The binder covers a largely helical surface of an anti-sigma factor antagonist from Anaerolineales, where a patch of leucine, isoleucine, valine and alanine is bordered by polar side chains and exposed backbone. All structures here are predictions, and each mutation's effect on binding is judged from the modelled interface, not from measurement.

Target sequence: MELRTRYFNDVAILSVNGRLDAASSPEFTQMATEQMDAGYGRLVIDLKKVDFLSSAGIKALVQITQHSRQQGGDLRIANVRGQIKQVINLAGLHTVIKVYPNVVGATASYFPGPIPGP

Starting design, a 66-residue minibinder: PPNNRDEEKLFKVLDEFEEKIYRFVRAKKKKGGNDELTKEDFKELMKIIKDFQKKFRKALKKVLPQ

Predicted starting complex, target first:
Amino acid sequence: MELRTRYFNDVAILSVNGRLDAASSPEFTQMATEQMDAGYGRLVIDLKKVDFLSSAGIKALVQITQHSRQQGGDLRIANVRGQIKQVINLAGLHTVIKVYPNVVGATASYFPGPIPGP
Amino acid sequence: PPNNRDEEKLFKVLDEFEEKIYRFVRAKKKKGGNDELTKEDFKELMKIIKDFQKKFRKALKKVLPQ
């Protein structure tokens, strides 16, 4: 598993490449916690290149979301596709964690713009 | 704020689901490794999945309330 971090204002974007399982989830959780400790309480998790999500990965997503919300932030997910979409839907994570088609949409969701018409 | 009991219950539901799936797969391999599901196998699998979905979604809302 490889992690890449990008920033937009106070949003940290964590791109995960590979597996979120029992072996990799501790490093993922540690990185997310470091972002929140550094003042980036608003998280976007990019799952575009994730090919496996286990129960340990689900636990990590839930725990990080709890932690970010306790600090007044949130965790939002982008690029849920294929088997990852099936896992998220089966577990119902989308009912409690906001999911977006892409990173731009997830990031933009933290910045309400002008209210479009009427 | 959520407490450790709500999180503990959520994770227990997930662990139990993983164990039931593991047992289901293991039982199929001992029967000669046929990858095709019988009618009874499918019925058992769907029961495991539906029970998990009911319990886990209920517990999720306690841990991550909207």
């Amino acid at each position: 598993m490889e992690l890449r971090t990008r920033y937009f204002n106070d949003v940290a974007i964590l791109s995960v490449n590979g597996r979120l399982d029992a072996a990799s989830s501790p490093e993922f959780t540690q990185m997310a916690t470091e972002q929140m400790d550094a003042g980036y309480g608003r998280l976007v998790i990019d799952l575009k290149k994730v090919d496996f999500l286990s129960s340990a990965g689900i636990k990590a997503l839930v725990q990080i979301t709890q932690h970010s919300r306790q600090q007044g932030g949130d965790l939002r997910i982008a690029n849920v596709r294929g088997q990852i979409k099936q896992v998220i839907n089966l577990a119902g994570l989308h009912t409690v964690i906001k999911v977006y088609p892409n990173v731009v949409g997830a990031t933009a969701s933290y910045f309400p713009g002008p209210i479009p018409g009427p | 704020p959520p407490n450790n009991r709500d999180e503990e219950k959520l994770f227990k539901v997930l662990d139990e689901f993983e164990e039931k799936i593991y047992r289901f797969v293991r039982a199929k391999k001992k029967k000669g490794g046929n990858d095709e599901l019988t009618k009874e196998d499918f019925k058992e699998l769907m029961k495991i999945i539906k029970d998990f979905q009911k319990k886990f979604r209920k517990a999720l809302k306690k841990v991550l309330p909207q």

Residues belong to the binder unless marked as the target's. Helix 1 lays Leu10, Phe11 and Leu14 along the target helix that includes Ser55 through Gln63. Helix 2 sets Phe52, Phe56 and Leu60 against the target stretch from Leu90 to Val96, and Leu64 follows in a loop. Each variant is made from, and compared with, the incumbent, meaning the best design so far.

Problem. How does L10Y/L14V/L64V, replacing two helix 1 leucines and the loop leucine, compare with the start?

Solution. It is computed to be highly unfavorable. Leu10 originally touches target Val62, Leu14 meets target Ser55, Ile58 and Lys59, and Leu64 nestles among target Val62, Val96 and Ile97. The variant cannot be placed reliably, so disrupted packing is only an inference.

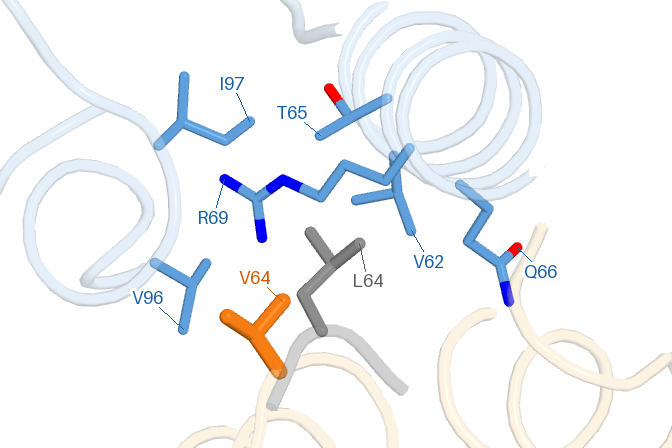
L64V, overlaid on the earlier pose, with the old side chain gray, the new one orange and target residues, including Val62, Val96 and Ile97, blue. Throughout, dashed lines are the polar contacts of just the one model drawn; a bond that most other predictions lack is treated as absent in the text.

Problem. What does E18Q/F56I/L64S do across both helices and the loop?

Solution. It is expected to hurt badly, and no dependable binding mode emerges. In the incumbent, Glu18 hydrogen-bonds to target Ser55, and Phe56 rests on target Ile58 and Ala91. A small, polar serine plausibly suits Leu64's greasy site poorly, but no mutation is isolated.

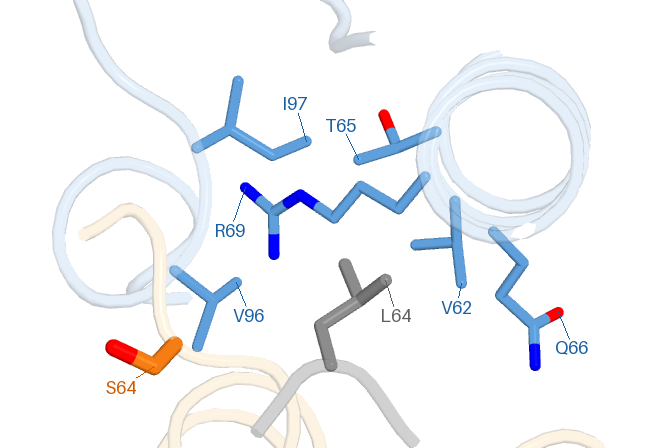
L64S, overlaid on the earlier pose, with target Val62, Val96 and Ile97.

Problem. How does F17L/E18V/Q53L, bringing aliphatic side chains to both helices, fare?

Solution. The computed effect is strongly unfavorable. Leu17 meets target Ala91 where Phe17 met target Leu90. Val18 and Leu53 offer only packing in place of hydrogen bonds to target Ser55 and the target Leu90 backbone. A new bond from Asp15 to target Ser55 apparently cannot compensate.

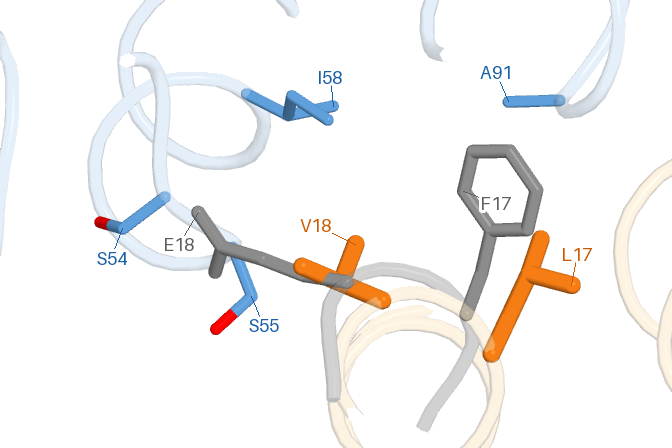
E18V and F17L, with the old binder overlaid on the new pose, near target Ser55, Ile58 and Ala91.

Problem. What follows from F11V/I49D/F56L, which alters both helices?

Solution. This variant is expected to hurt. The smaller Val11 keeps target Lys59 but loses target Gln63, while Leu56 keeps target Ala91 but loses target Ile58. Asp49 puts a charge where isoleucine grazed target Leu90, and Asp15's salt bridge to target Lys59 disappears. The blame cannot be apportioned.

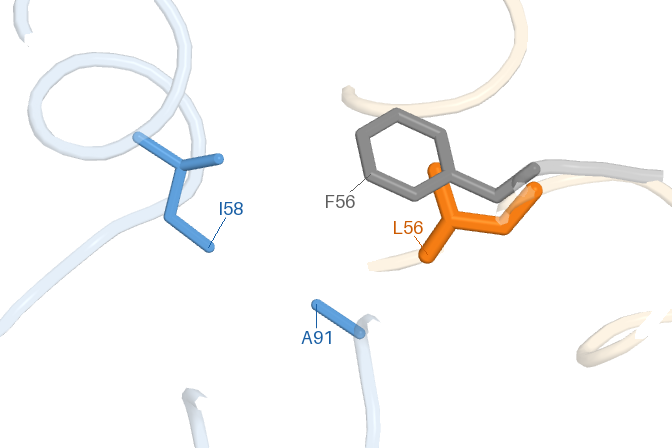
F56L beside target Ile58 and Ala91.

Problem. What is the effect of enlarging two helix 1 residues with L14W/F17Y?

Solution. It is computed to be very unfavorable. Trp14 trades target Lys59 for target Ala91, and Tyr17 only skims target Leu90. Leu10's packing and Asp15's salt bridge also go, suggesting that the added bulk shifts the helix.

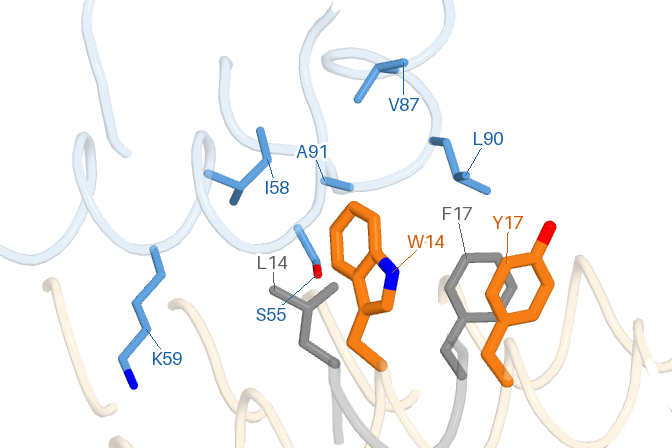
L14W and F17Y among target Ile58, Lys59, Leu90 and Ala91.

Problem. How does P2T/L14R/V63M, in helix 1 and at the end of helix 2, perform?

Solution. It is expected to hurt greatly, leaving the binder's position uncertain. Pro2 and Val63 had only glancing contacts. Arg14 is the likeliest cause, since it brings positive charge to where leucine lay against target Ile58 and the like-charged target Lys59.

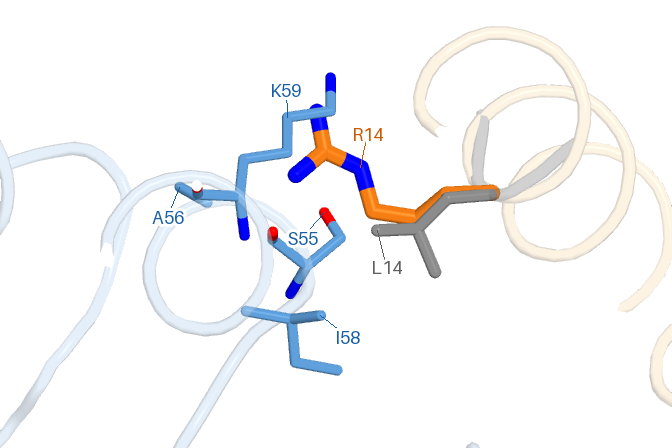
L14R, overlaid on the earlier pose, with target Ser55, Ile58 and Lys59.

Problem. What about E7K/F56Q/Q66N, spanning both helices and the C-terminus?

Solution. The combination is computed to be sharply unfavorable, with no trustworthy complex. Glu7 had hydrogen-bonded to target Gln63, while the binder's Gln66 hardly reached the target. Polar glutamine may be a poor match for Phe56's nonpolar surroundings.

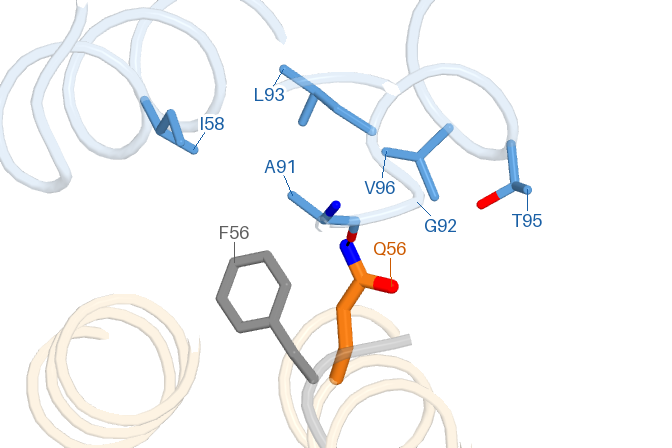
F56Q near target Ile58, Ala91 and Leu93.

Problem. How does N3M/E7K/K58P, early in helix 1 and within helix 2, compare?

Solution. It is expected to help and becomes the incumbent. Lys7 hydrogen-bonds to target Gln66, replacing Glu7's bond to target Gln63, and Phe11 gains contact with target Val62. Neither Met3 nor Pro58 touches the target steadily. The new contacts may explain the gain, although proline could also reshape helix 2.

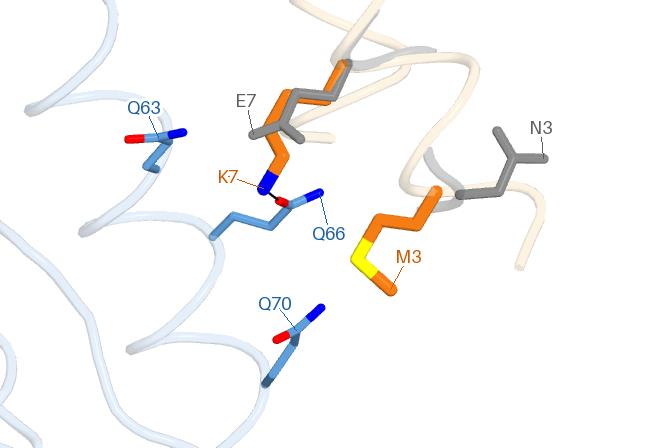
E7K and N3M with target Gln63, Gln66 and Gln70.

Problem. What does F11K/Q66M do in helix 1 and at the C-terminus?

Solution. The pair is computed to be deeply unfavorable, and the binder finds no convincing placement. Its Gln66 had no lasting contact, whereas Phe11 covered target Lys59, Val62 and Gln63. Exchanging that ring for a positive charge beside a target lysine is the probable cause.

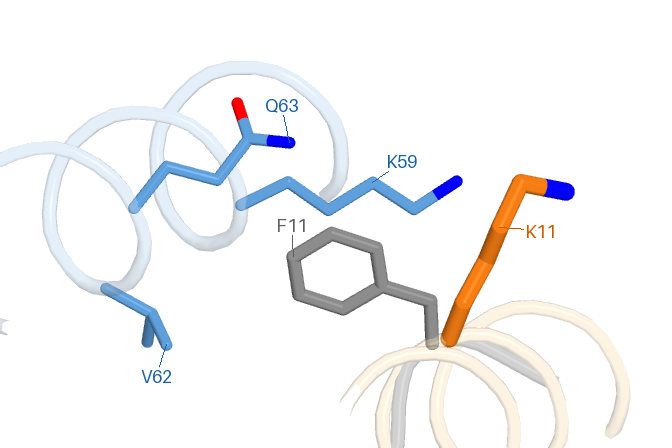
F11K, overlaid on the earlier pose, with target Lys59, Val62 and Gln63.

Problem. How do the adjacent helix 2 mutations F56R/R57H fare?

Solution. They are expected to hurt severely. Arg56 still touches target Ala91 and adds hydrogen bonds to the backbone of target Leu90 and Ala91, but His57 loses Arg57's bond to the target Asn89 backbone. Phe11, Leu14 and Ile49 also shed packing, which the new bonds seemingly cannot repay.

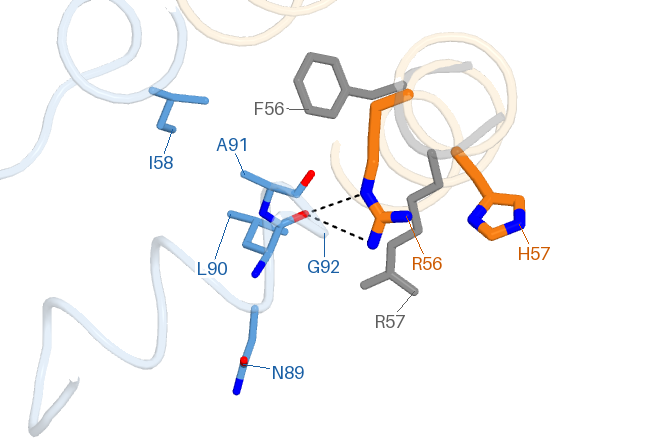
F56R and R57H along target Asn89, Leu90, Ala91 and Gly92.

Problem. What comes of E18A/V63Y/L64V, in helix 1 and around the end of helix 2?

Solution. The computed result is highly unfavorable. Ala18 cannot hydrogen-bond to target Ser55, and the shorter Val64 loses target Val62 and Ile97 while picking up target Arg69. Tyr63 now lies on target Val62 and Gln66, perhaps displacing Lys7, Leu10 and Phe11, which lose contacts there.

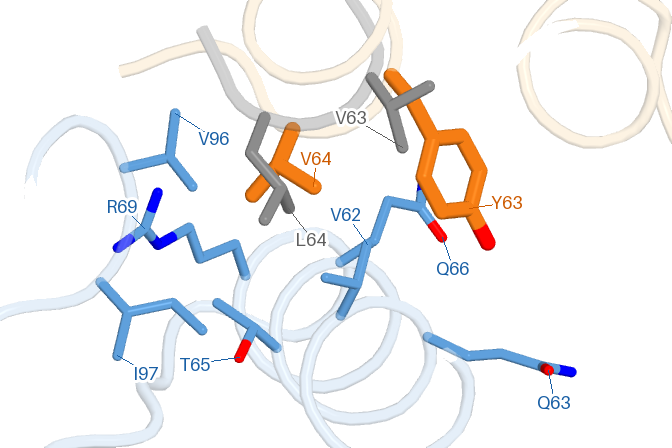
L64V and V63Y among target Val62, Gln66, Val96 and Ile97.

Problem. How does P1S/F42R, at the N-terminus and in helix 2, compare?

Solution. It is computed to be favorable, and both mutations are carried forward. Neither position holds a steady target contact before or after, so the contacts do not explain the gain.

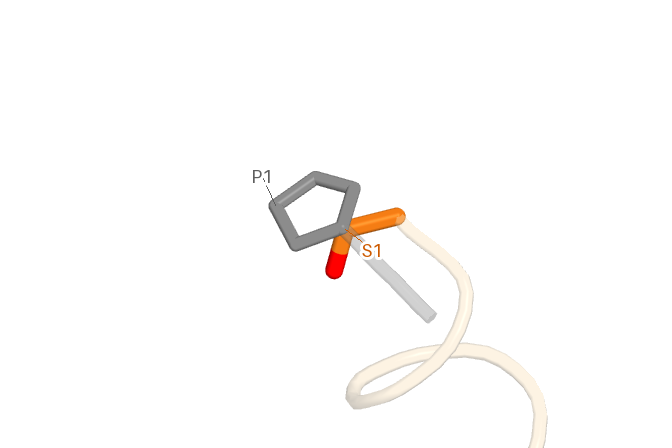
P1S, with no target residue close enough to draw.

Problem. What does Y22K/K29R/K61R do in the two helices?

Solution. It is expected to make little difference, so the incumbent stays. Positions 22 and 29 remain off the interface, and Arg61 brushes target Thr95 and Val96 as lysine did. Arg57 loses a hydrogen bond to the target Leu90 backbone without evident cost.

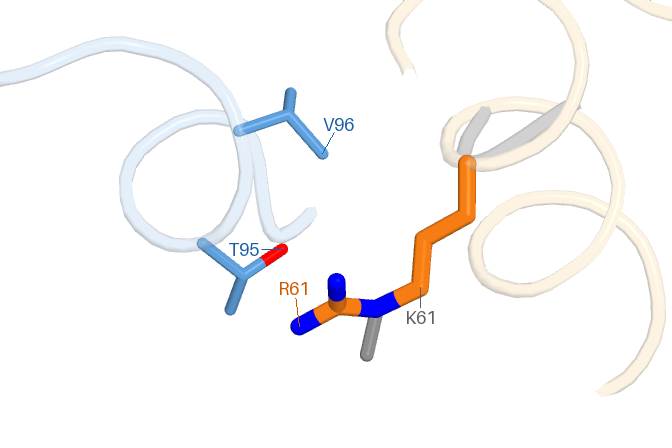
K61R near target Thr95 and Val96.

Problem. What happens when D6N/E19A removes two acidic groups from helix 1?

Solution. The change is computed to be about neutral and is not kept. Neither position engages the target steadily in either form.

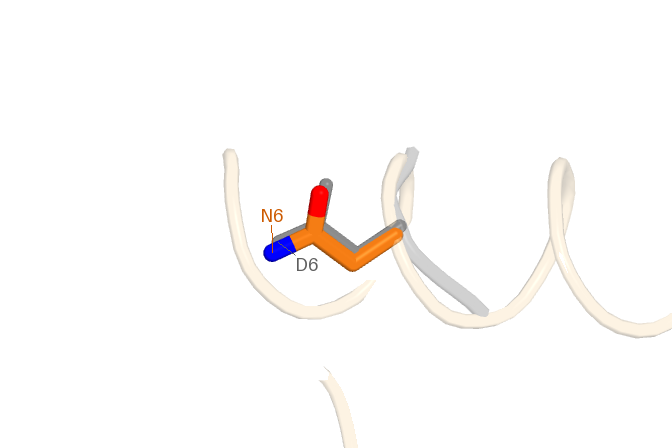
D6N, with no target residue near enough to show.

Problem. How does N4E/R57K, with one mutation in each helix, perform?

Solution. It is expected neither to help nor to hurt, and the incumbent stands. Position 4 stays out of contact. Lys57 merely grazes the target, giving up arginine's bonds to the backbone of target Asn89 and Leu90, which therefore seem dispensable.

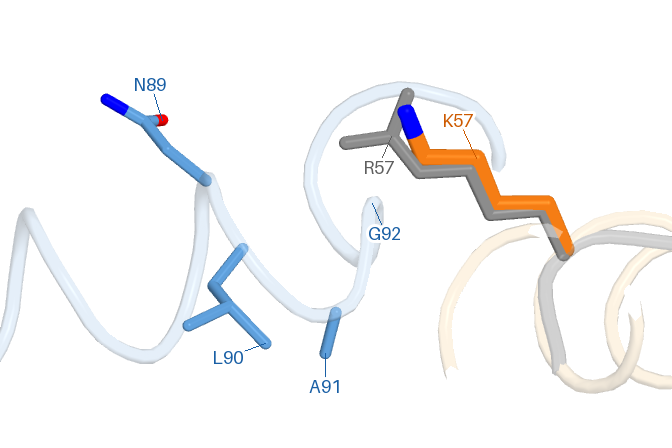
R57K beside target Asn89, Leu90, Ala91 and Gly92.

Problem. What results from D35A/F56V, in the connecting loop and helix 2?

Solution. The computed effect is roughly neutral, leaving the incumbent in place. Position 35 remains clear of the target, and Val56 retains Phe56's contact with target Ala91. A smaller nonpolar residue appears tolerable here, even though Phe11, Leu14 and Arg57 lose some contact.

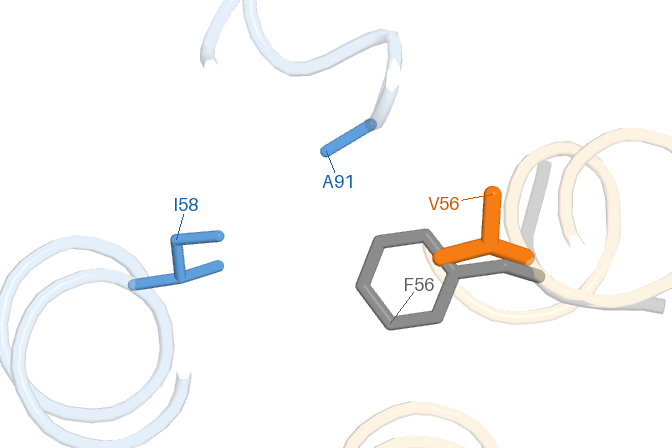
F56V next to target Ile58 and Ala91.

Problem. How does K12R/Y22K/K29R, all in helix 1, compare?

Solution. No appreciable change is expected, and the variant is set aside. None of these side chains, old or new, makes lasting contact with the target.

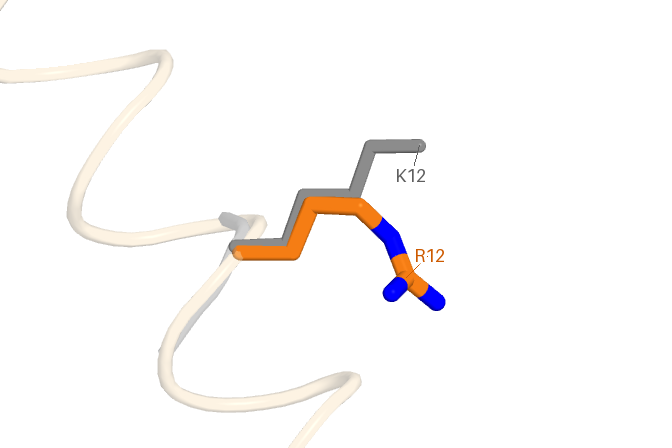
K12R, with no target residue within drawing range.

Problem. What does F11Y/L60D, altering each helix once, do?

Solution. It is expected to hurt a great deal, and the modelled placement is unreliable. Phe11 had rested on target Lys59 and Val62, and Leu60 on target Leu93 and Val96. Burying aspartate against that nonpolar pair is probably costly, though tyrosine's hydroxyl may contribute.

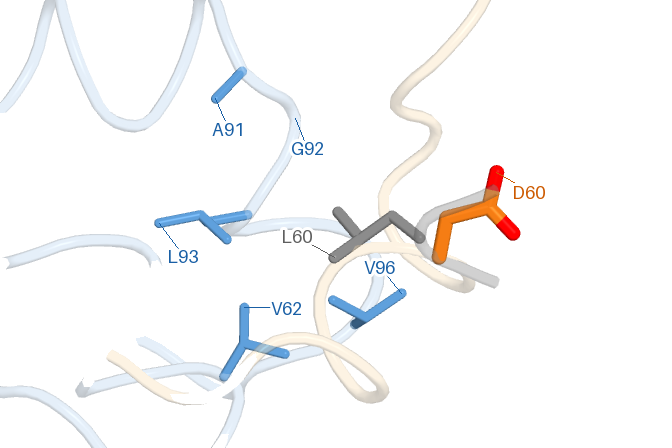
L60D, overlaid on the earlier pose, with target Leu93 and Val96.

Problem. How does E18S/F56V/Q66Y, in both helices and at the C-terminus, fare?

Solution. It is computed to be unfavorable. Ser18 still hydrogen-bonds to target Ser55, Val56 keeps target Ala91, and Tyr66 skims target Thr95 and Val96 instead of target Arg69. Because D35A/F56V loses the same contacts elsewhere without penalty, suspicion falls on E18S or Q66Y.

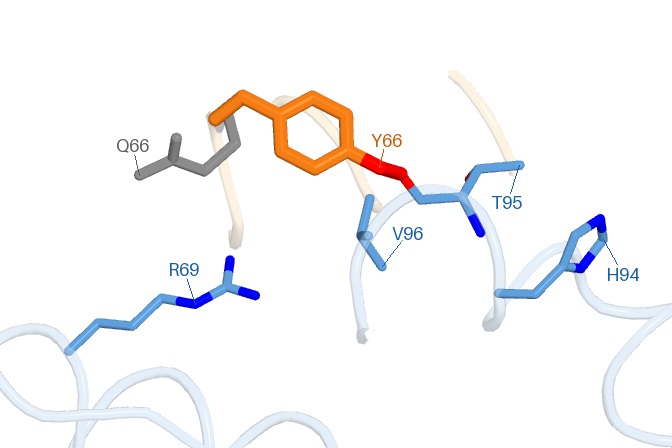
Q66Y near target Arg69, Thr95 and Val96.

The best design overall combines N3M/E7K/K58P with P1S/F42R. It is computed to be far more favorable than the start, and its confidently predicted interface also shows Met3 against target Gln66.

Final sequence: SPMNRDKEKLFKVLDEFEEKIYRFVRAKKKKGGNDELTKEDRKELMKIIKDFQKKFRPALKKVLPQ

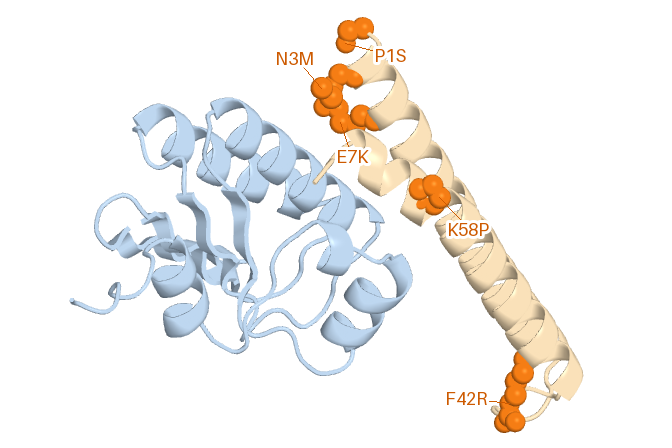
The whole final complex, with the target pale blue, the binder pale orange and side chains that differ from the start as orange spheres.

The predictions favor a binder with a continuous nonpolar face. On helix 1, that means Leu10, Phe11 and Leu14 over target Ile58, Lys59 and Val62, with Phe17 on target Leu90. Further along, it means Phe52 on target Leu90 and Ala91, Leu60 on target Leu93 and Val96, and Leu64 reaching target Val62 and Ile97. Position 56 appears to need a nonpolar side chain, though not necessarily a ring.

Around that face, the favored design pairs Glu18 with target Ser55, Asp15 with target Lys59, Gln53 with the target Leu90 backbone and Lys7 with target Gln66, while position 57 accepts arginine or lysine. The predictions argue against charge at positions 11, 14, 56 and 60, against resizing Leu14, and against shortening Glu18 or Leu64. Since the mutations come in groups, each of these preferences remains an inference.